The target is an MmcQ/YjbR family DNA-binding protein from *Thalassotalea euphylliae*: MISFAQQDKPMSDKTMDVSQTMTAKEYQQQGWKTGKVHYLNFEGGFYGIVTDQNEKLLPMNLPKAYRIEGTVLALKGEFMTDMLTTQQWGKLFKINDYKVLELGAESNTH
The starting binder is a nanobody, its residues numbered in order along the chain shown: QVQLVESGGGLVQPGRSLRLSCAASGYTISDDTIAWYRQAPGKQRELVASIITERIIFYADSVKGRFTISRDNGKNTVYLQMNSLKPEDTAVYYCNVEEDDYWGQGTQVTVSS
Every structure and binding outcome below was computed, with the outcomes estimated from predicted interfaces; nothing has been measured in a laboratory.

Trial 1 tested the mutation D32F in CDR1. In the starting nanobody, Asp32 formed a salt bridge with the target's Lys64. The binding outcome for D32F, with the starting design as the point of comparison, was a predicted gain, so the mutation was kept and the design carrying it became the current lead. Phe32 now rested against the target's Lys64, while the neighbouring binder residue Asp31 took over the salt bridge to that lysine. The likely benefit is that the charge pairing survived at Asp31 while position 32 kept a contact of its own.

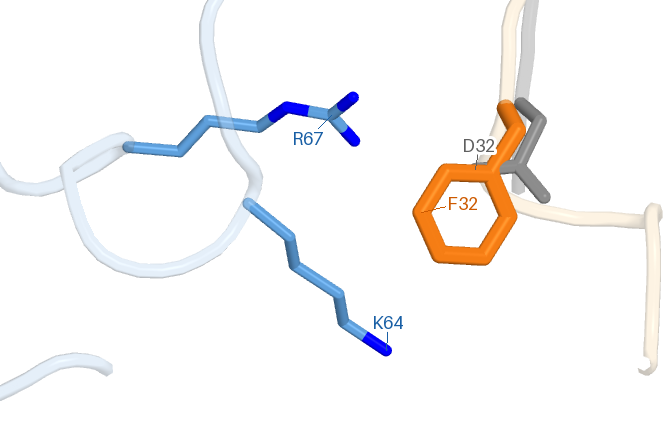
Close-up of D32F, with the old side chain in gray, the new one in orange and the target's Lys64 and Arg67 in blue. Dashes in these pictures mark polar contacts in a single prediction; a bond that most other predictions lack is treated as absent in the text.

Trial 2 moved to CDR3 with the mutation E98H. Glu98 of the binder lay against the target's Met60 and Asn61 and formed a salt bridge with its Lys94. When E98H was introduced, the modelled complex with the target was much weaker, and the current lead stayed in place. His98 still touched Met60 and Asn61, but the salt bridge was gone, as was a hydrogen bond from the binder's Tyr37 to the same lysine. Histidine lacks glutamate's negative charge, which accounts for the missing salt bridge, though not necessarily for the whole loss.

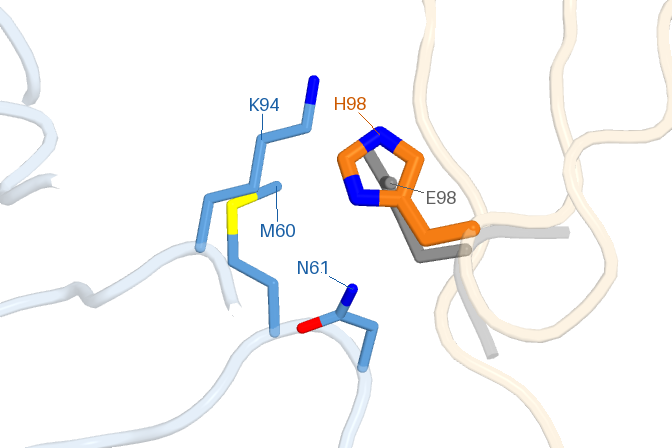
Close-up of E98H beside the target's Met60, Asn61 and Lys94.

Trial 3 tested F58Y in CDR2. Phe58 sat against the target's Leu58, Met83, Thr85 and Leu92, a largely greasy patch. Scoring F58Y suggested essentially unchanged binding to the target, so phenylalanine was retained. Tyr58 kept its contacts with Met83, Thr85 and Leu92 and gained a hydrogen bond to the target's Gln87. It lost Leu58, which the binder's Ile56 now touched instead. Tyrosine keeps the aromatic ring and adds a polar group, so the new bond may roughly have offset the lost contact.

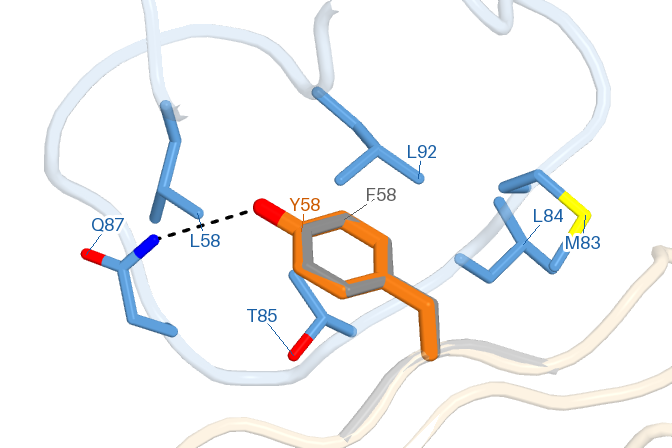
Close-up of F58Y with the target's Leu58, Met83, Leu84, Thr85, Gln87 and Leu92.

Trial 4 tested T53Q, also in CDR2, where Thr53 made only slight contact with the target's Gly45 and Phe46. The mutation was evaluated for its effect on binding to the target, and the predicted call was neutral; the current lead did not change. Gln53 reached Phe46, Tyr47 and Arg67 of the target, and its side chain hydrogen-bonded to the backbone of Tyr47. Nearby, the binder's Arg55, Ile56 and Asp61 each picked up a contact. In CDR1, however, Asp31 lost its backbone hydrogen bond to the target's Arg67, Phe32 left Lys64 and Thr33 left Met60. The gains in CDR2 were probably cancelled by these losses.

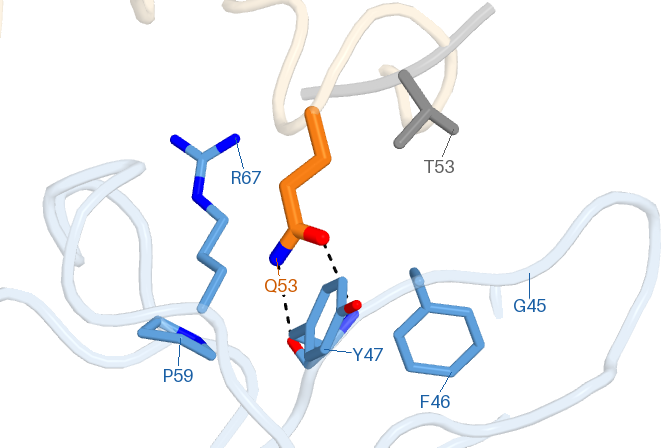
Close-up of T53Q with the target's Gly45, Phe46, Tyr47, Pro59 and Arg67.

Trial 5 returned to CDR1 with T33I. The side chain of Thr33 hydrogen-bonded to the backbone of the target's Met60 and also lay against that residue. The binder was changed by T33I, and what followed for predicted binding was a severe impairment, so threonine stayed. Ile33 still touched Met60 but made no hydrogen bond. The binder's Phe32 also lost Lys64, and both Tyr37 and Glu98 lost Lys94, although Ile56 gained Leu58. Isoleucine's side chain is purely hydrocarbon and cannot hydrogen-bond, which probably contributed to the drop.

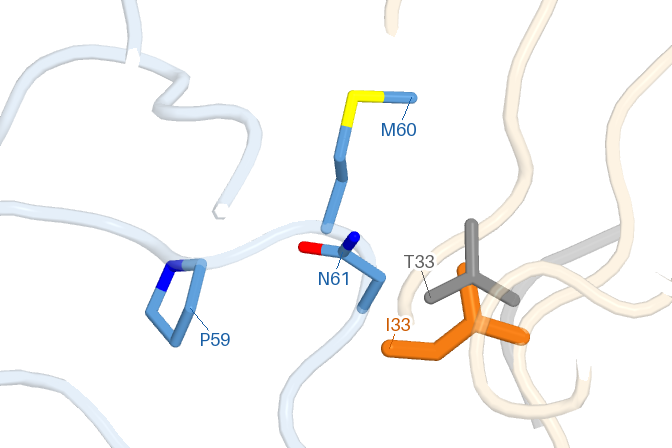
Close-up of T33I with the target's Pro59, Met60 and Asn61.

Trial 6 tested E98T, replacing the same CDR3 glutamate that met the target's Met60, Asn61 and Lys94. The binding outcome for E98T, with the current lead as the point of comparison, was a large predicted loss, and the mutation was dropped. Thr98 kept Met60 and Asn61, but the salt bridge to Lys94 disappeared, along with Tyr37's hydrogen bond to that lysine and Phe32's contact with Lys64. Threonine is uncharged and shorter than glutamate, so it could not keep the salt bridge; how much that mattered is unclear from this change alone.

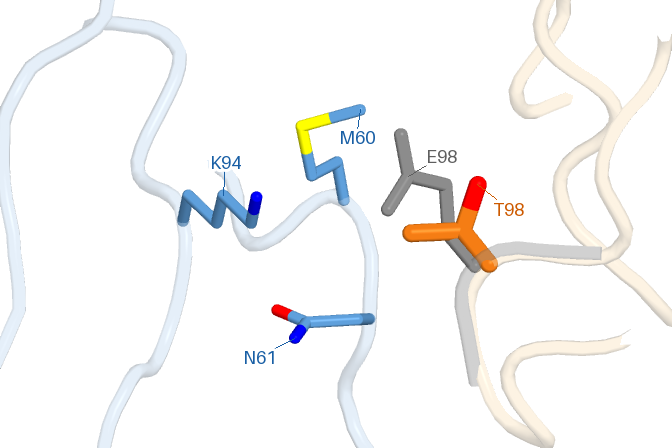
Close-up of E98T with the target's Met60, Asn61 and Lys94.

Trial 7 tested E99D, next door in CDR3. Glu99 lay against the target's Asn61 and formed a salt bridge with its Arg67. When E99D was introduced, the modelled complex with the target was far weaker, and the current lead held. Asp99 preserved the salt bridge to Arg67 but no longer touched Asn61, and the binder's Glu98 lost Asn61 too. Aspartate has the same charge on a shorter side chain, so the likely problem is reduced reach.

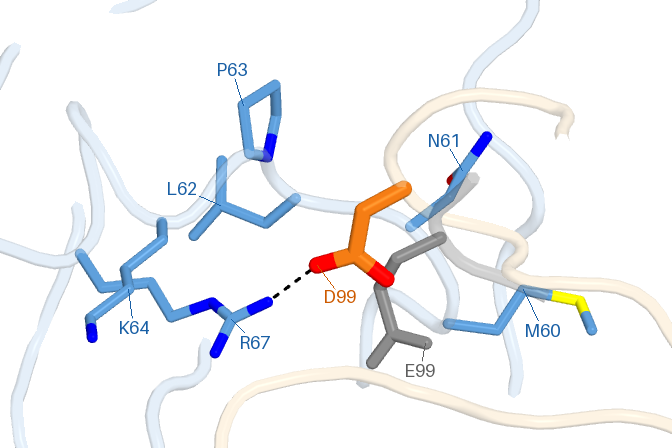
Close-up of E99D with the target's Met60, Asn61, Leu62, Pro63, Lys64 and Arg67.

Trial 8 tested I52M in CDR2, where Ile52 rested on the target's Leu58. Scoring I52M suggested about the same binding to the target, and isoleucine was retained. Met52 touched both Leu58 and Met60, while the binder's Asp31 lost its packing against Lys64 but kept its salt bridge. Swapping one greasy side chain for another probably preserved the character of this contact.

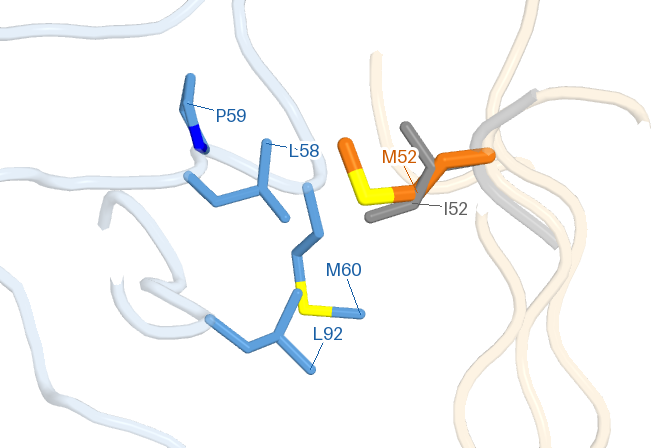
Close-up of I52M with the target's Leu58, Pro59, Met60 and Leu92.

Trial 9 revisited position 32 with F32S, replacing the phenylalanine that lay against the target's Lys64. The mutation was evaluated for its effect on binding to the target, and the predicted call was neutral, so the current lead kept Phe32. Ser32 hydrogen-bonded to Lys64, as did the binder's Tyr27, and Glu99 gained packing against Arg67. Asp31 still held its salt bridge to Lys64. A small polar residue could apparently replace the ring's contact with a hydrogen bond, which suggests that position 32 does not strictly need an aromatic group.

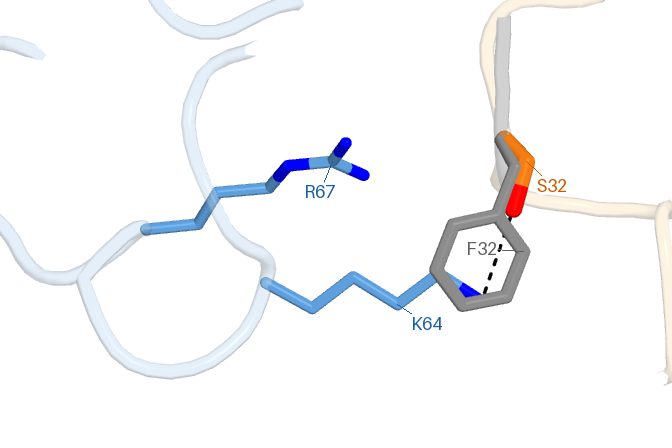
Close-up of F32S with the target's Lys64 and Arg67.

Trial 10 tested F58M, at the CDR2 phenylalanine that met the target's Leu58, Met83, Thr85 and Leu92. The binder was changed by F58M, and what followed for predicted binding was impairment; the mutation was not kept. Met58 held on to Met83, Thr85 and Leu92 but not Leu58, which the binder's Ile52 also lost. The backbones of Arg55 and Ile57 formed new hydrogen bonds to the target's Thr86, while Ile57 gave up its bond to Thr85. Tyrosine had also lost Leu58 without a penalty, so the missing aromatic ring is a likelier cause than that one contact.

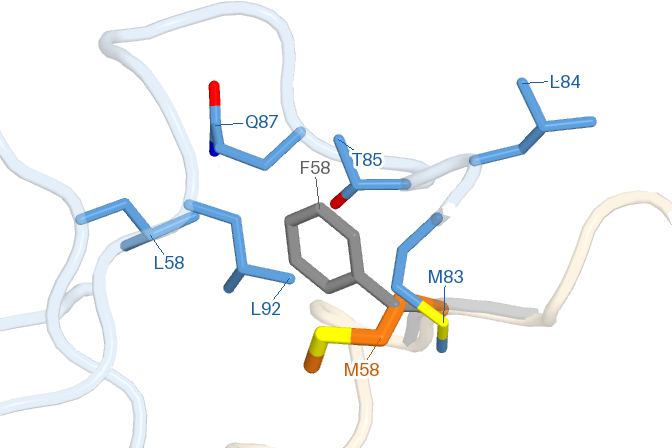
Close-up of F58M with the target's Leu58, Met83, Leu84, Thr85, Gln87 and Leu92.

Trial 11 tested D31W in CDR1. Asp31 packed against the target's Lys64, formed a salt bridge with it, and hydrogen-bonded to Arg67 through its own backbone. The binding outcome for D31W, with the current lead as the point of comparison, was a large predicted loss, and aspartate stayed. Trp31 kept the packing and the backbone bond but not the salt bridge. Elsewhere, the binder's Arg55 gained a hydrogen bond to the backbone of Glu43, and Ile52 lost Leu58. Tryptophan is uncharged, so losing the charge pair with Lys64 is the probable reason.

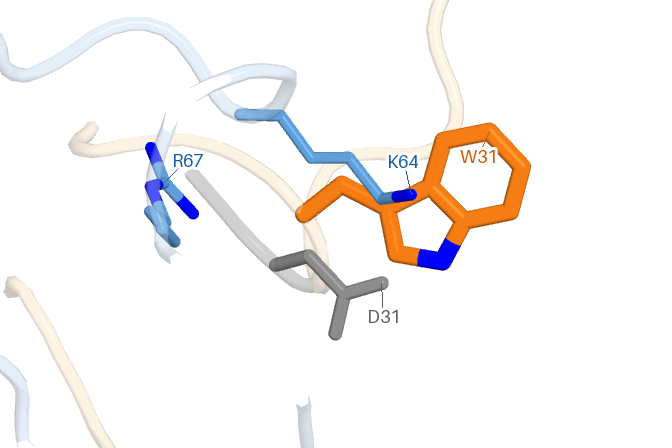
Close-up of D31W with the target's Lys64 and Arg67.

Trial 12 tested T33W, at the threonine whose side chain hydrogen-bonded to the backbone of the target's Met60. When T33W was introduced, the modelled complex with the target was much weaker, and the current lead was unchanged. Trp33 spread over Pro59, Met60, Asn61, Leu62 and Arg67, but Thr33's hydrogen bond was gone. Phe32 lost Lys64, and Tyr37 and Glu98 both lost Lys94. As with isoleucine, extra greasy surface did not make up for what was lost, perhaps because this spot favors a small polar side chain.

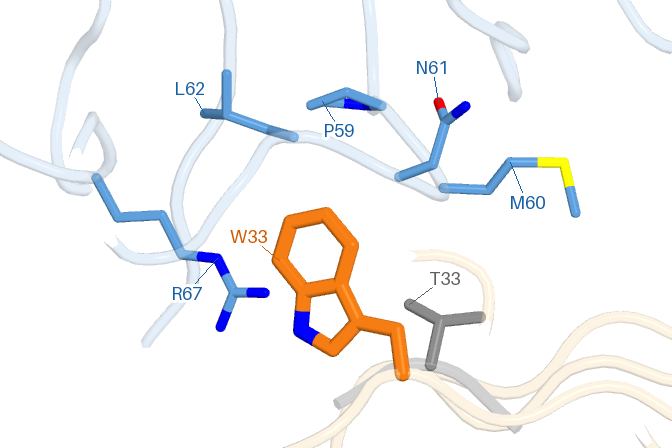
Close-up of T33W with the target's Pro59, Met60, Asn61, Leu62 and Arg67.

Trial 13 tested E98S, again replacing the glutamate that contacted the target's Met60, Asn61 and Lys94. Scoring E98S suggested nearly unchanged binding to the target, and Glu98 was retained. Ser98 kept Met60 and Asn61 and lost the salt bridge; Tyr37 lost Lys94, Phe32 lost Lys64, and Glu99 gained Pro63. Threonine had shown almost the same losses with a very different outcome. The contacts do not explain that difference, and losing the salt bridge cannot by itself account for the poor histidine and threonine results.

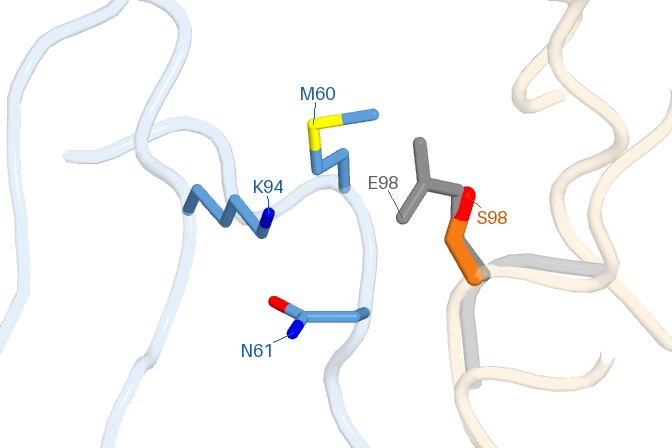
Close-up of E98S with the target's Met60, Asn61 and Lys94.

Trial 14 tested D31R, at the aspartate that paired with the target's Lys64 and bonded to Arg67 through its backbone. The mutation was evaluated for its effect on binding to the target, and the predicted call was unfavorable, so Asp31 remained. Arg31 kept the backbone bond but lost both the packing and the salt bridge with Lys64, while Glu99 gained packing against Arg67. Arginine places a positive charge near a positively charged lysine, which probably counted against it.

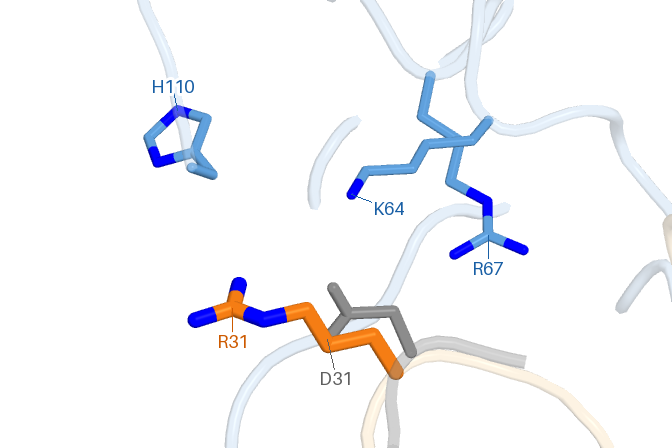
Close-up of D31R with the target's Lys64, Arg67 and His110.

Trial 15 tested E99L, at the CDR3 glutamate that touched the target's Asn61 and formed a salt bridge with Arg67. The binder was changed by E99L, and what followed for predicted binding was a severe impairment; the mutation was rejected. Leu99 touched Asn61 and Pro63 but had no charge to offer Arg67. The binder's Glu98 also lost Asn61 and Lys94, and Phe32 lost Lys64. Losing the negative charge facing Arg67 is the probable main fault.

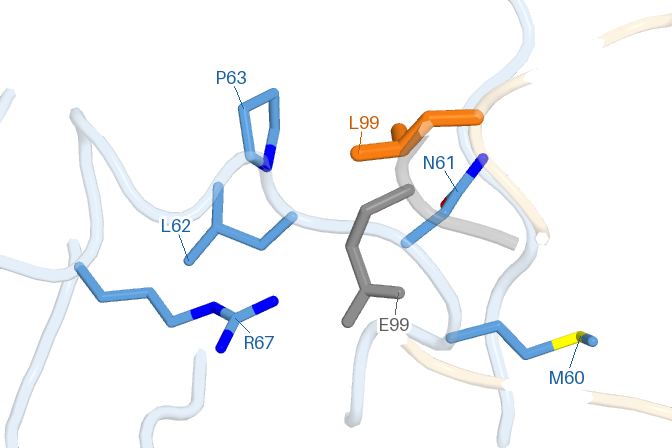
Close-up of E99L with the target's Met60, Asn61, Leu62, Pro63 and Arg67.

Trial 16 tested S50N in CDR2, where Ser50 only grazed the target's Met60. The binding outcome for S50N, with the current lead as the point of comparison, was a predicted gain, so Asn50 joined Phe32 in a new current lead. Asn50 itself made only slight contact with Met60 and Leu92. Elsewhere, the binder's Arg55 gained a salt bridge with Glu43 and Ile56 gained Leu58, while Tyr37 and Glu98 lost their bonds to Lys94. The new charge pair may have helped, but the contacts do not clearly explain the gain.

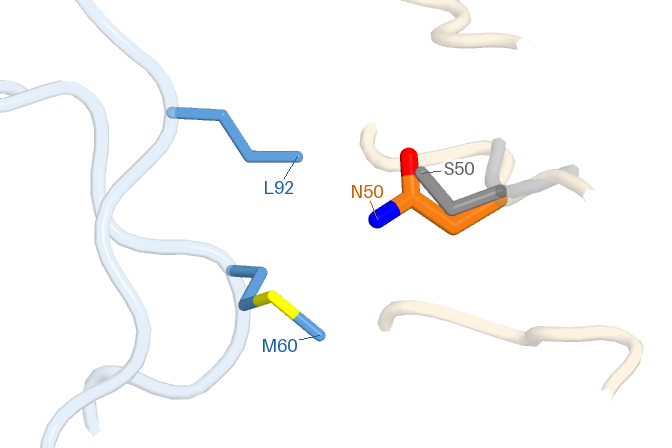
Close-up of S50N with the target's Met60 and Leu92.

Trial 17 tested F58M again, now alongside Asn50, with Phe58 still lying against the target's Leu58, Met83, Thr85 and Leu92. When F58M was introduced, the modelled complex with the target was weaker, and phenylalanine stayed. Met58 again lost Leu58 while keeping the other three contacts. Arg55 lost its salt bridge with Glu43, and Ile56 lost Leu58. The repeat supports the inference that a flexible, non-aromatic chain suits this patch less well than a ring.

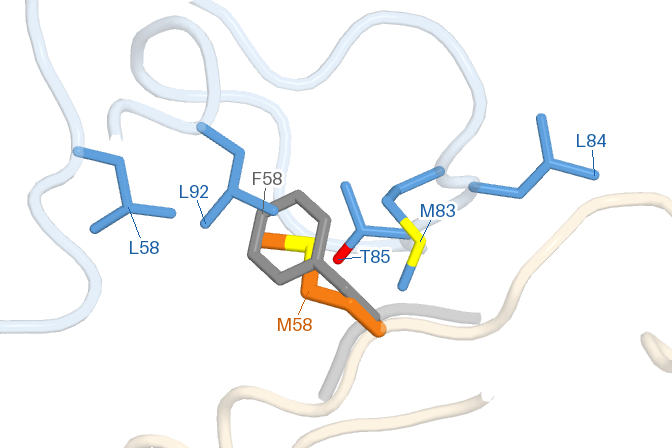
Close-up of F58M with the target's Leu58, Met83, Leu84, Thr85 and Leu92.

The overall best was therefore the lead from trial 16, which carries D32F and S50N and was predicted to bind better than the starting nanobody: QVQLVESGGGLVQPGRSLRLSCAASGYTISDFTIAWYRQAPGKQRELVANIITERIIFYADSVKGRFTISRDNGKNTVYLQMNSLKPEDTAVYYCNVEEDDYWGQGTQVTVSS

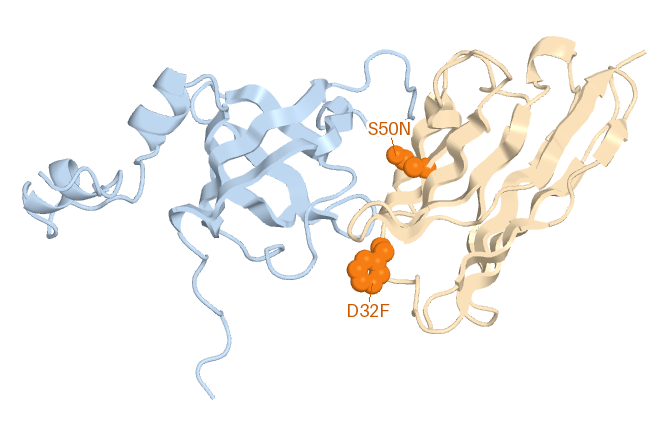
The whole final complex, with the target in pale blue, the binder in pale orange and the side chains that differ from the start shown as orange spheres.

Taken together, the predictions favor a binder that meets this target with negative charge near its basic residues and an aromatic ring on its greasy patch. Asp31 should stay acidic to pair with the target's Lys64; tryptophan and arginine there both fared worse. Glu99 appeared to need both charge and length, since neither aspartate nor leucine sufficed opposite Arg67 and Asn61. Position 33 favored threonine, small and able to hydrogen-bond to the backbone of Met60, over larger greasy residues. Position 58 favored an aromatic ring, with phenylalanine and tyrosine about equal and methionine worse in both designs tested.

Other positions were more tolerant. At 32, phenylalanine and serine were predicted to perform alike, and both left Asp31 paired with Lys64. Methionine was accepted at 52 and glutamine at 53, without benefit. Asparagine at 50 was favored, for reasons that remain uncertain. Position 98 calls for caution: serine matched glutamate, but histidine and threonine were much worse, so no simple rule about charge fits. The broader lesson is to avoid giving up a charge pair or a well-placed hydrogen bond merely to cover more surface.